Mutating a helical minibinder against a UPF0033 domain protein

A tryptophan on a helix of the target marked the binding site, with a proline beside it and leucines, lysines and an arginine further along. The target was a UPF0033 domain-containing protein from unclassified Desulfobacteraceae, and the binder was a 72-residue miniprotein. Every structure and binding outcome here came from prediction, and none from measurement.

Target sequence, possibly one domain of the full protein: MKRLEDAEKKSDRVLDLRGWSCPWCILKAKSLLLRMSKGQILEVLSTDPEAQINFPLILKKSKDRVIKVEQHKEYFHLFLLRG

Starting binder sequence: PSSAEIHRALMRAAALIMKAFDAIDDGPLALEYLRQAKRIVKRAKEAGGDPRLVRVFESVIEEIERYIRENQ

Predicted structure:
């Protein structure tokens, strides 16, 4: 008997940027978003305290948006919507 | 060039890539920004820049170029 593990992978992509700093993290996230279909979600894990400020600013000129930020003790979990 | 000079060059390349993202609906303009960024990244690679960081820049440029080609 197997679990529904594929159903638990609801986000369309996860990008782990913990330990990386801007601007390298932003470049990679934007390139992945560009290749994603409208309405898909990119989840980003980051330890950069500026990420929750920088991502909305950088995405402001596009249809992509930060739709959710979860702050954990050691990292941020951002949800980016491909617009 | 020193490590700091290579870092500053890669920061300039990053700015050009961001301009390409901003111009994504204007293929020729976006490609011109990417051409300039690619030249900087090539020089950084030849000067001994961090291979992992150089690879990120190369990958990002390639992905944008592919997107533009597929959407022209």
């Amino acid at each position: 008997m197997k679990r529904l593990e594929d159903a638990e992978k609801k986000s369309d992509r996860v990008l782990d940027l913990r330990g990386w700093s801007c601007p390298w993290c932003i470049l990679k996230a934007k390139s992945l978003l560009l290749r994603m279909s409208k309405g898909q979600i990119l989840e980003v894990l980051s330890t950069d305290p500026e990420a929750q400020i920088n991502f909305p600013l950088i995405l402001k000129k596009s249809k992509d948006r930060v739709i959710k930020v979860e702050q954990h003790k050691e990292y941020f979990h951002l949800f980016l919507l491909r617009g | 060039p020193s490590s700091a000079e290579i870092h500053r060059a890669l920061m300039r390349a990053a700015a050009l890539i961001m301009k390409a993202f901003d111009a994504i609906d204007d293929g020729p303009l976006a490609l011109e920004y990417l051409r300039q960024a690619k030249r900087i990244v090539k020089r950084a690679k030849e000067a001994g820049g961090d291979p992992r960081l150089v690879r990120v820049f190369e990958s990002v440029i390639e992905e944008i170029e592919r997107y533009i080609r597929e959407n022209q």

The binder's first helix placed Met11 against target Pro23 and Trp24, Met18 against target Leu27, and Phe21 against target Leu34, while Asp22 formed a salt bridge with target Lys61. Its third helix ran from Leu53 and Phe57, at target Trp24, to Glu63 at target Arg35 and Tyr67 at target Leu34. Each design below was compared with its parent, the best design up to that point. Residues belong to the binder unless marked as the target's.

1. Tyr67 to Leu made predicted binding far weaker. The tyrosine, late in the third helix, had rested against target Leu34. The mutant could not be placed reliably on the target, so its contacts were unknown, but hydrophobic character alone seemed insufficient here. The starting design remained the parent.

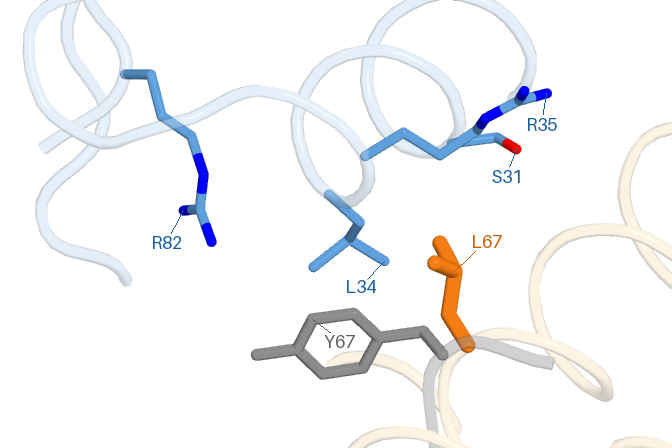
Tyr67 to Leu, with the old side chain gray, the new one orange, and target Ser31, Leu34, Arg35 and Arg82 blue. These views use one predicted model apiece and draw its polar contacts as dashes; the description keeps to bonds found in a majority of the models.

2. Leu53 to Asn ranked better and became the parent. Both side chains touched target Trp24. Elsewhere, Val56 gained target Trp24 and Lys28, Met18 exchanged target Ile58 for Ile26, and Glu63 lost its packing against target Ser31. The smaller, polar asparagine may have let its neighbors settle around the tryptophan.

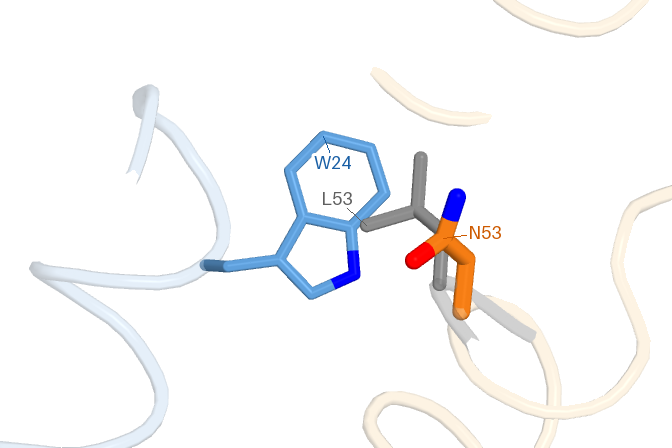
Leu53 to Asn beside target Trp24.

3. Glu63 to Tyr scored far below the parent. Either residue reached from the third helix to target Arg35, so the contacts did not explain the drop. Removing a negative charge beside an arginine, and adding a bulky ring, were plausible causes.

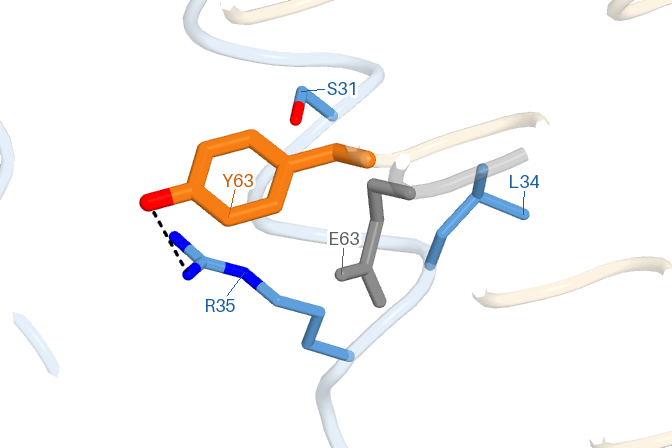
Glu63 to Tyr with target Ser31, Leu34 and Arg35.

4. Met18 to His and Phe21 to Tyr, both in the first helix, had a negative predicted effect. His18 traded target Ile26 for Leu27 and Ile58 and hydrogen-bonded to target Lys30, while Tyr21 hydrogen-bonded to target Asp64. Ala14 lost target Pro23, and Val56 lost target Trp24 and Lys28. The new hydrogen bonds may not have repaid the cost of taking polar groups out of water, although neither mutation was tested alone.

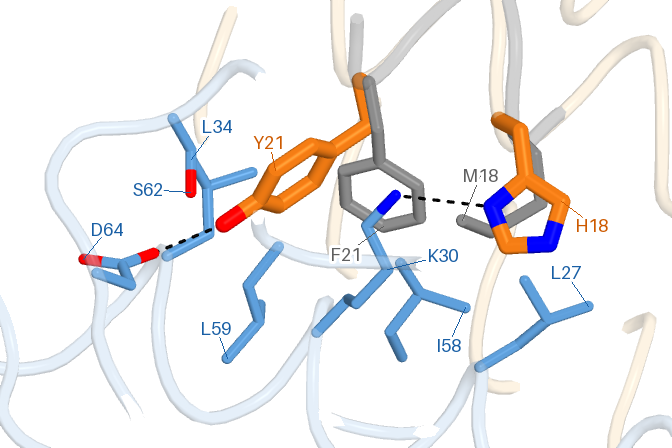
Met18 to His and Phe21 to Tyr near target Leu27, Lys30, Leu34, Ile58 and Asp64.

5. With Ala14 to Ile and Phe57 to Trp, the design ranked far worse. Ile14 kept target Pro23 and added Leu27, whereas Trp57 kept target Leu27 but lost Trp24. Asn53 also lost target Trp24, and Met18 lost target Ile26 and Lys30. Enlarging side chains on both helices may have crowded the interface.

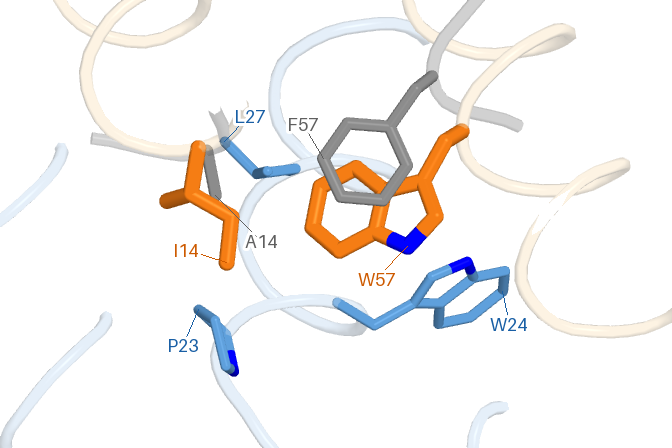
Ala14 to Ile and Phe57 to Trp around target Pro23, Trp24 and Leu27.

6. Tyr67 to Glu had a strongly negative predicted effect. Glutamate still reached target Leu34, but a charged, flexible side chain probably covered that nonpolar surface less well than a broad aromatic ring.

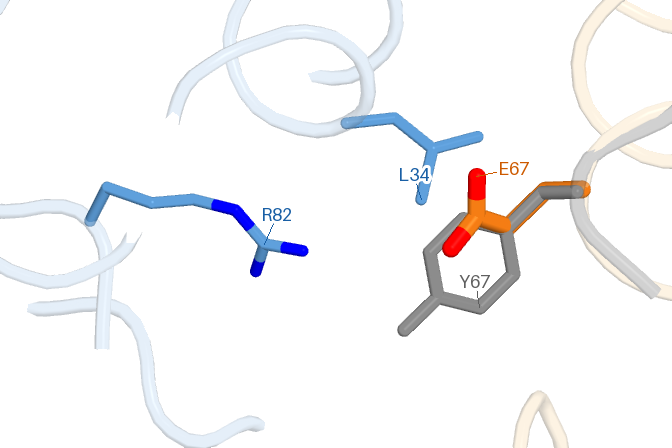
Tyr67 to Glu with target Leu34 and Arg82.

7. Met11 to Leu left the ranking essentially unchanged and was not kept. Leucine preserved the first helix's contact with target Pro23, suggesting that either medium-sized hydrophobic residue suited the proline ring.

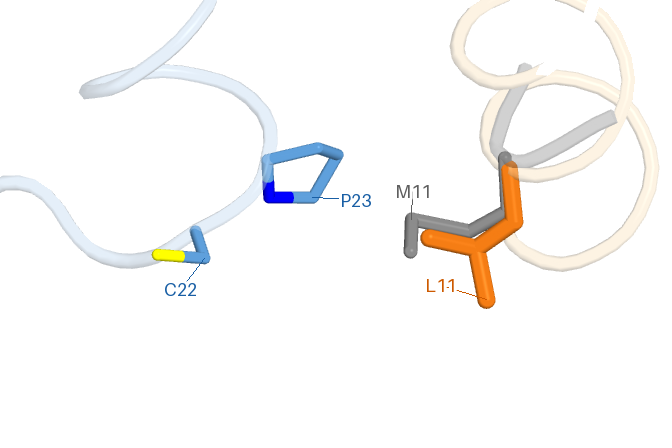
Met11 to Leu beside target Cys22 and Pro23.

8. Ile24 to Met with Val60 to Leu gave much weaker predicted binding. Ile24, in a binder loop, had touched target Leu34, and Val60, in the third helix, had met target Leu27 and Ser31. No dependable bound arrangement emerged for the mutant. Longer side chains may have fitted poorly, but the effects could not be separated.

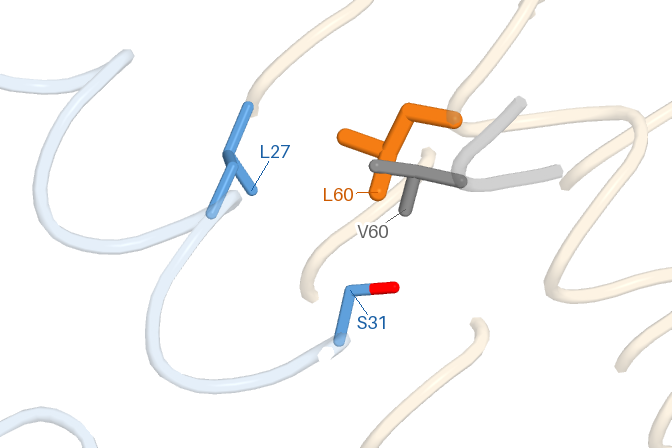
Val60 to Leu with target Leu27 and Ser31.

9. Val56 to Leu scored above the parent and was carried forward with Asn53. Leucine kept target Trp24 and Lys28 and extended to target Cys25. Ser59 gained a hydrogen bond to target Lys28 and Leu10 met target Trp24, although some contacts disappeared, including that of Phe57 with target Leu27. Leucine's longer reach and greater preference for helices could both have helped.

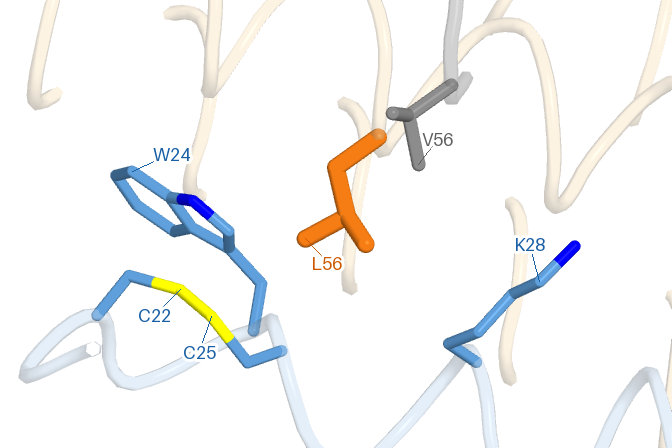
Val56 to Leu among target Cys22, Trp24, Cys25 and Lys28.

10. Asn53 to Leu weakened predicted binding. In this parent, asparagine both touched target Trp24 and hydrogen-bonded to it, while leucine supplied only packing. Leu56 also lost target Cys25, and Glu63 lost a salt bridge to target Lys28. As in design 2, asparagine appeared to fit better among these neighbors.

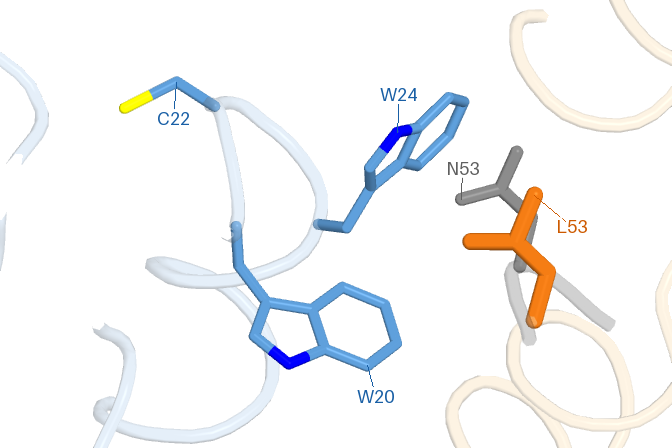
Asn53 to Leu with target Trp20, Cys22 and Trp24.

11. Ser3 to Pro combined with Asn53 to Leu ranked worse. Position 3, early in the first helix, had no consistent target contact in either form. Leu53 added target Trp20 but again gave up the hydrogen bond to target Trp24. Design 10 suggested that this mutation alone could account for the decline.

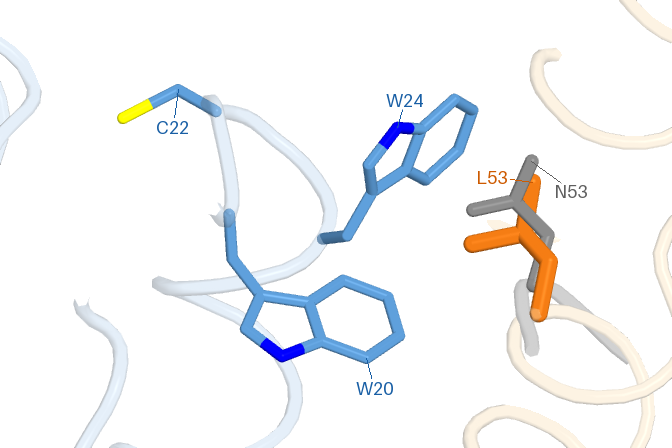
Asn53 to Leu near target Trp20, Cys22 and Trp24.

12. Phe57 to Leu scored level with the parent and was not adopted. Leucine maintained contact with target Trp24, so a ring seemed unnecessary here. Ala14 regained target Pro23 and Met18 regained target Ile26, while His7 and Leu10 left target Trp24 and Asn53 lost its hydrogen bond. These shifts may have cancelled out.

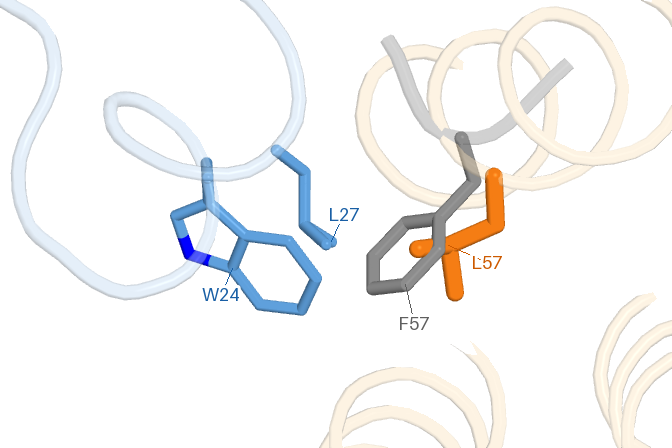
Phe57 to Leu beside target Trp24 and Leu27.

13. Tyr67 to Gln ranked far worse. Glutamine still touched target Leu34, but the Asp22 salt bridge and the Asn53 hydrogen bond disappeared, despite some added packing elsewhere. Because glutamine is neutral, charge alone was unlikely to explain design 6. Loss of the tyrosine ring was common to the leucine, glutamate and glutamine variants.

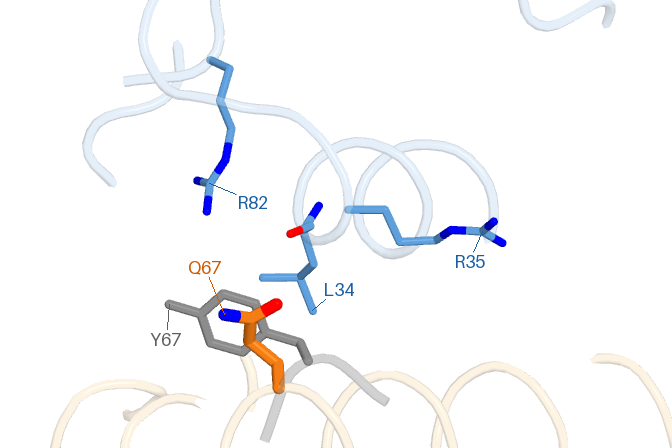
Tyr67 to Gln with target Leu34, Arg35 and Arg82.

14. Asn53 to Leu together with Phe57 to Leu made predicted binding stronger, and both entered the parent. Each leucine lay against target Trp24, and the hydrogen bond from position 53 was gone. Along the first helix, Ala14, Met18 and Phe21 gained target Pro23, Ile26 and Leu27 respectively, while His7 and Leu10 left target Trp24. Separately, the mutations had been unfavorable and neutral, so the benefit belonged to the pair. The positions lay about a helical turn apart, and Leu53 may have fitted well only once its bulky neighbor shrank.

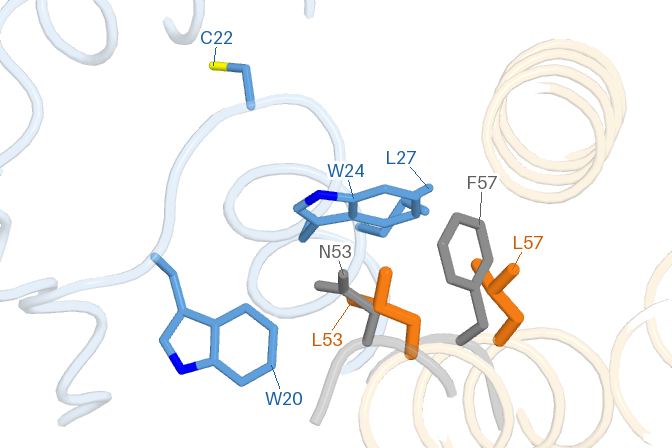
Asn53 to Leu and Phe57 to Leu with target Trp20, Cys22, Trp24 and Leu27.

15. His7 to Arg had a neutral predicted effect, leaving the parent in place. Both side chains merely grazed target Trp24 from the first helix, probably too lightly for their shape or charge to matter.

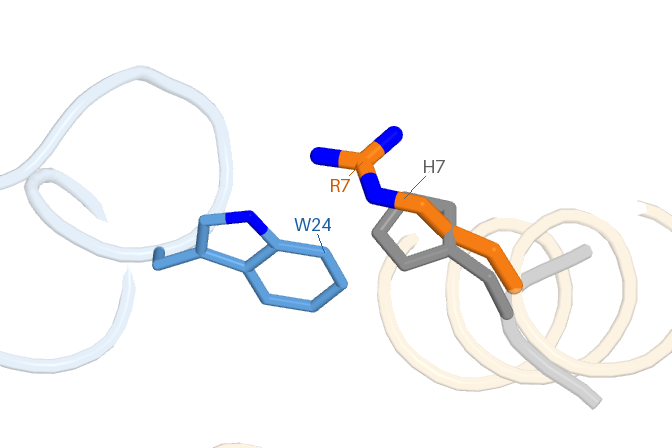
His7 to Arg near target Trp24.

16. Glu62 to Arg ranked alongside the parent and was not retained. Neither residue made a lasting target contact, which likely explained why this third-helix position tolerated a reversal of charge.

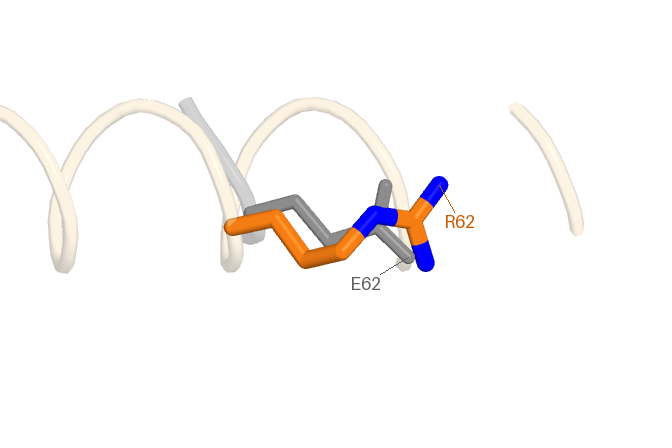
Glu62 to Arg, with no target residue close enough to draw.

17. After Arg52 to Glu and Arg55 to Glu, predicted binding was about the same, and the parent stood. Position 52 touched target Trp20 with either charge, while position 55 had no regular partner. Leu56 lost target Trp20 and Leu27, and Asp22 gained packing against target Lys61. Charge seemed to matter little at this end of the third helix.

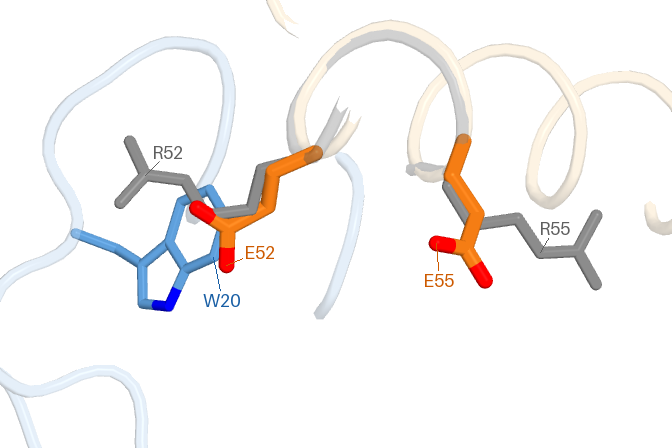
Arg52 to Glu and Arg55 to Glu with target Trp20.

Design 14 was the best overall, ranking far better than the start with a confidently predicted interface. Because position 53 had returned to leucine, its only net mutations were Val56 to Leu and Phe57 to Leu.

Final binder sequence: PSSAEIHRALMRAAALIMKAFDAIDDGPLALEYLRQAKRIVKRAKEAGGDPRLVRLLESVIEEIERYIRENQ

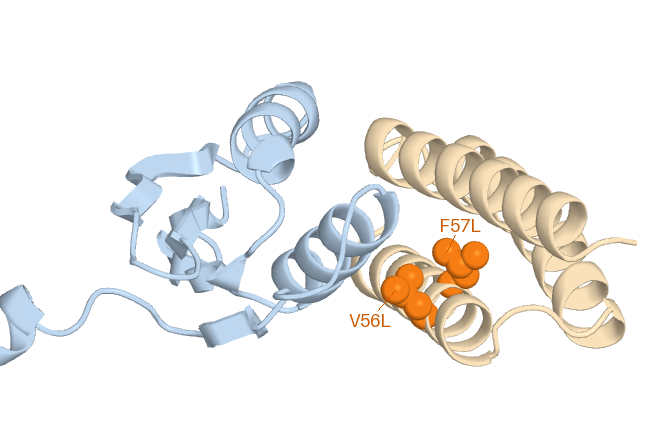
The final complex, with the target pale blue, the binder pale orange, and side chains that differ from the start as orange spheres.

The predictions favored a cluster of leucines at binder positions 53, 56 and 57 around target Trp24. Positions 53 and 57 had to be chosen together: asparagine was preferred beside Phe57, and leucine beside Leu57. Met11, Ala14, Ile17, Met18, Phe21 and Val60 continued the nonpolar surface from target Pro23 to Leu34, and leucine served equally at position 11. Tyrosine was strongly favored at position 67, against target Leu34. Acidic residues bordered the patch, with Glu63 beside target Arg35 and Asp22, which was never varied, paired with target Lys61.

Positions 7, 52, 55 and 62 tolerated changes of charge. The predictions disfavored nonaromatic replacements for Tyr67 and tyrosine in place of Glu63. They also disfavored more polar residues at 18 and 21, bulkier ones at 14 and 57, and longer ones at 24 and 60, although those mutations were tested only in pairs.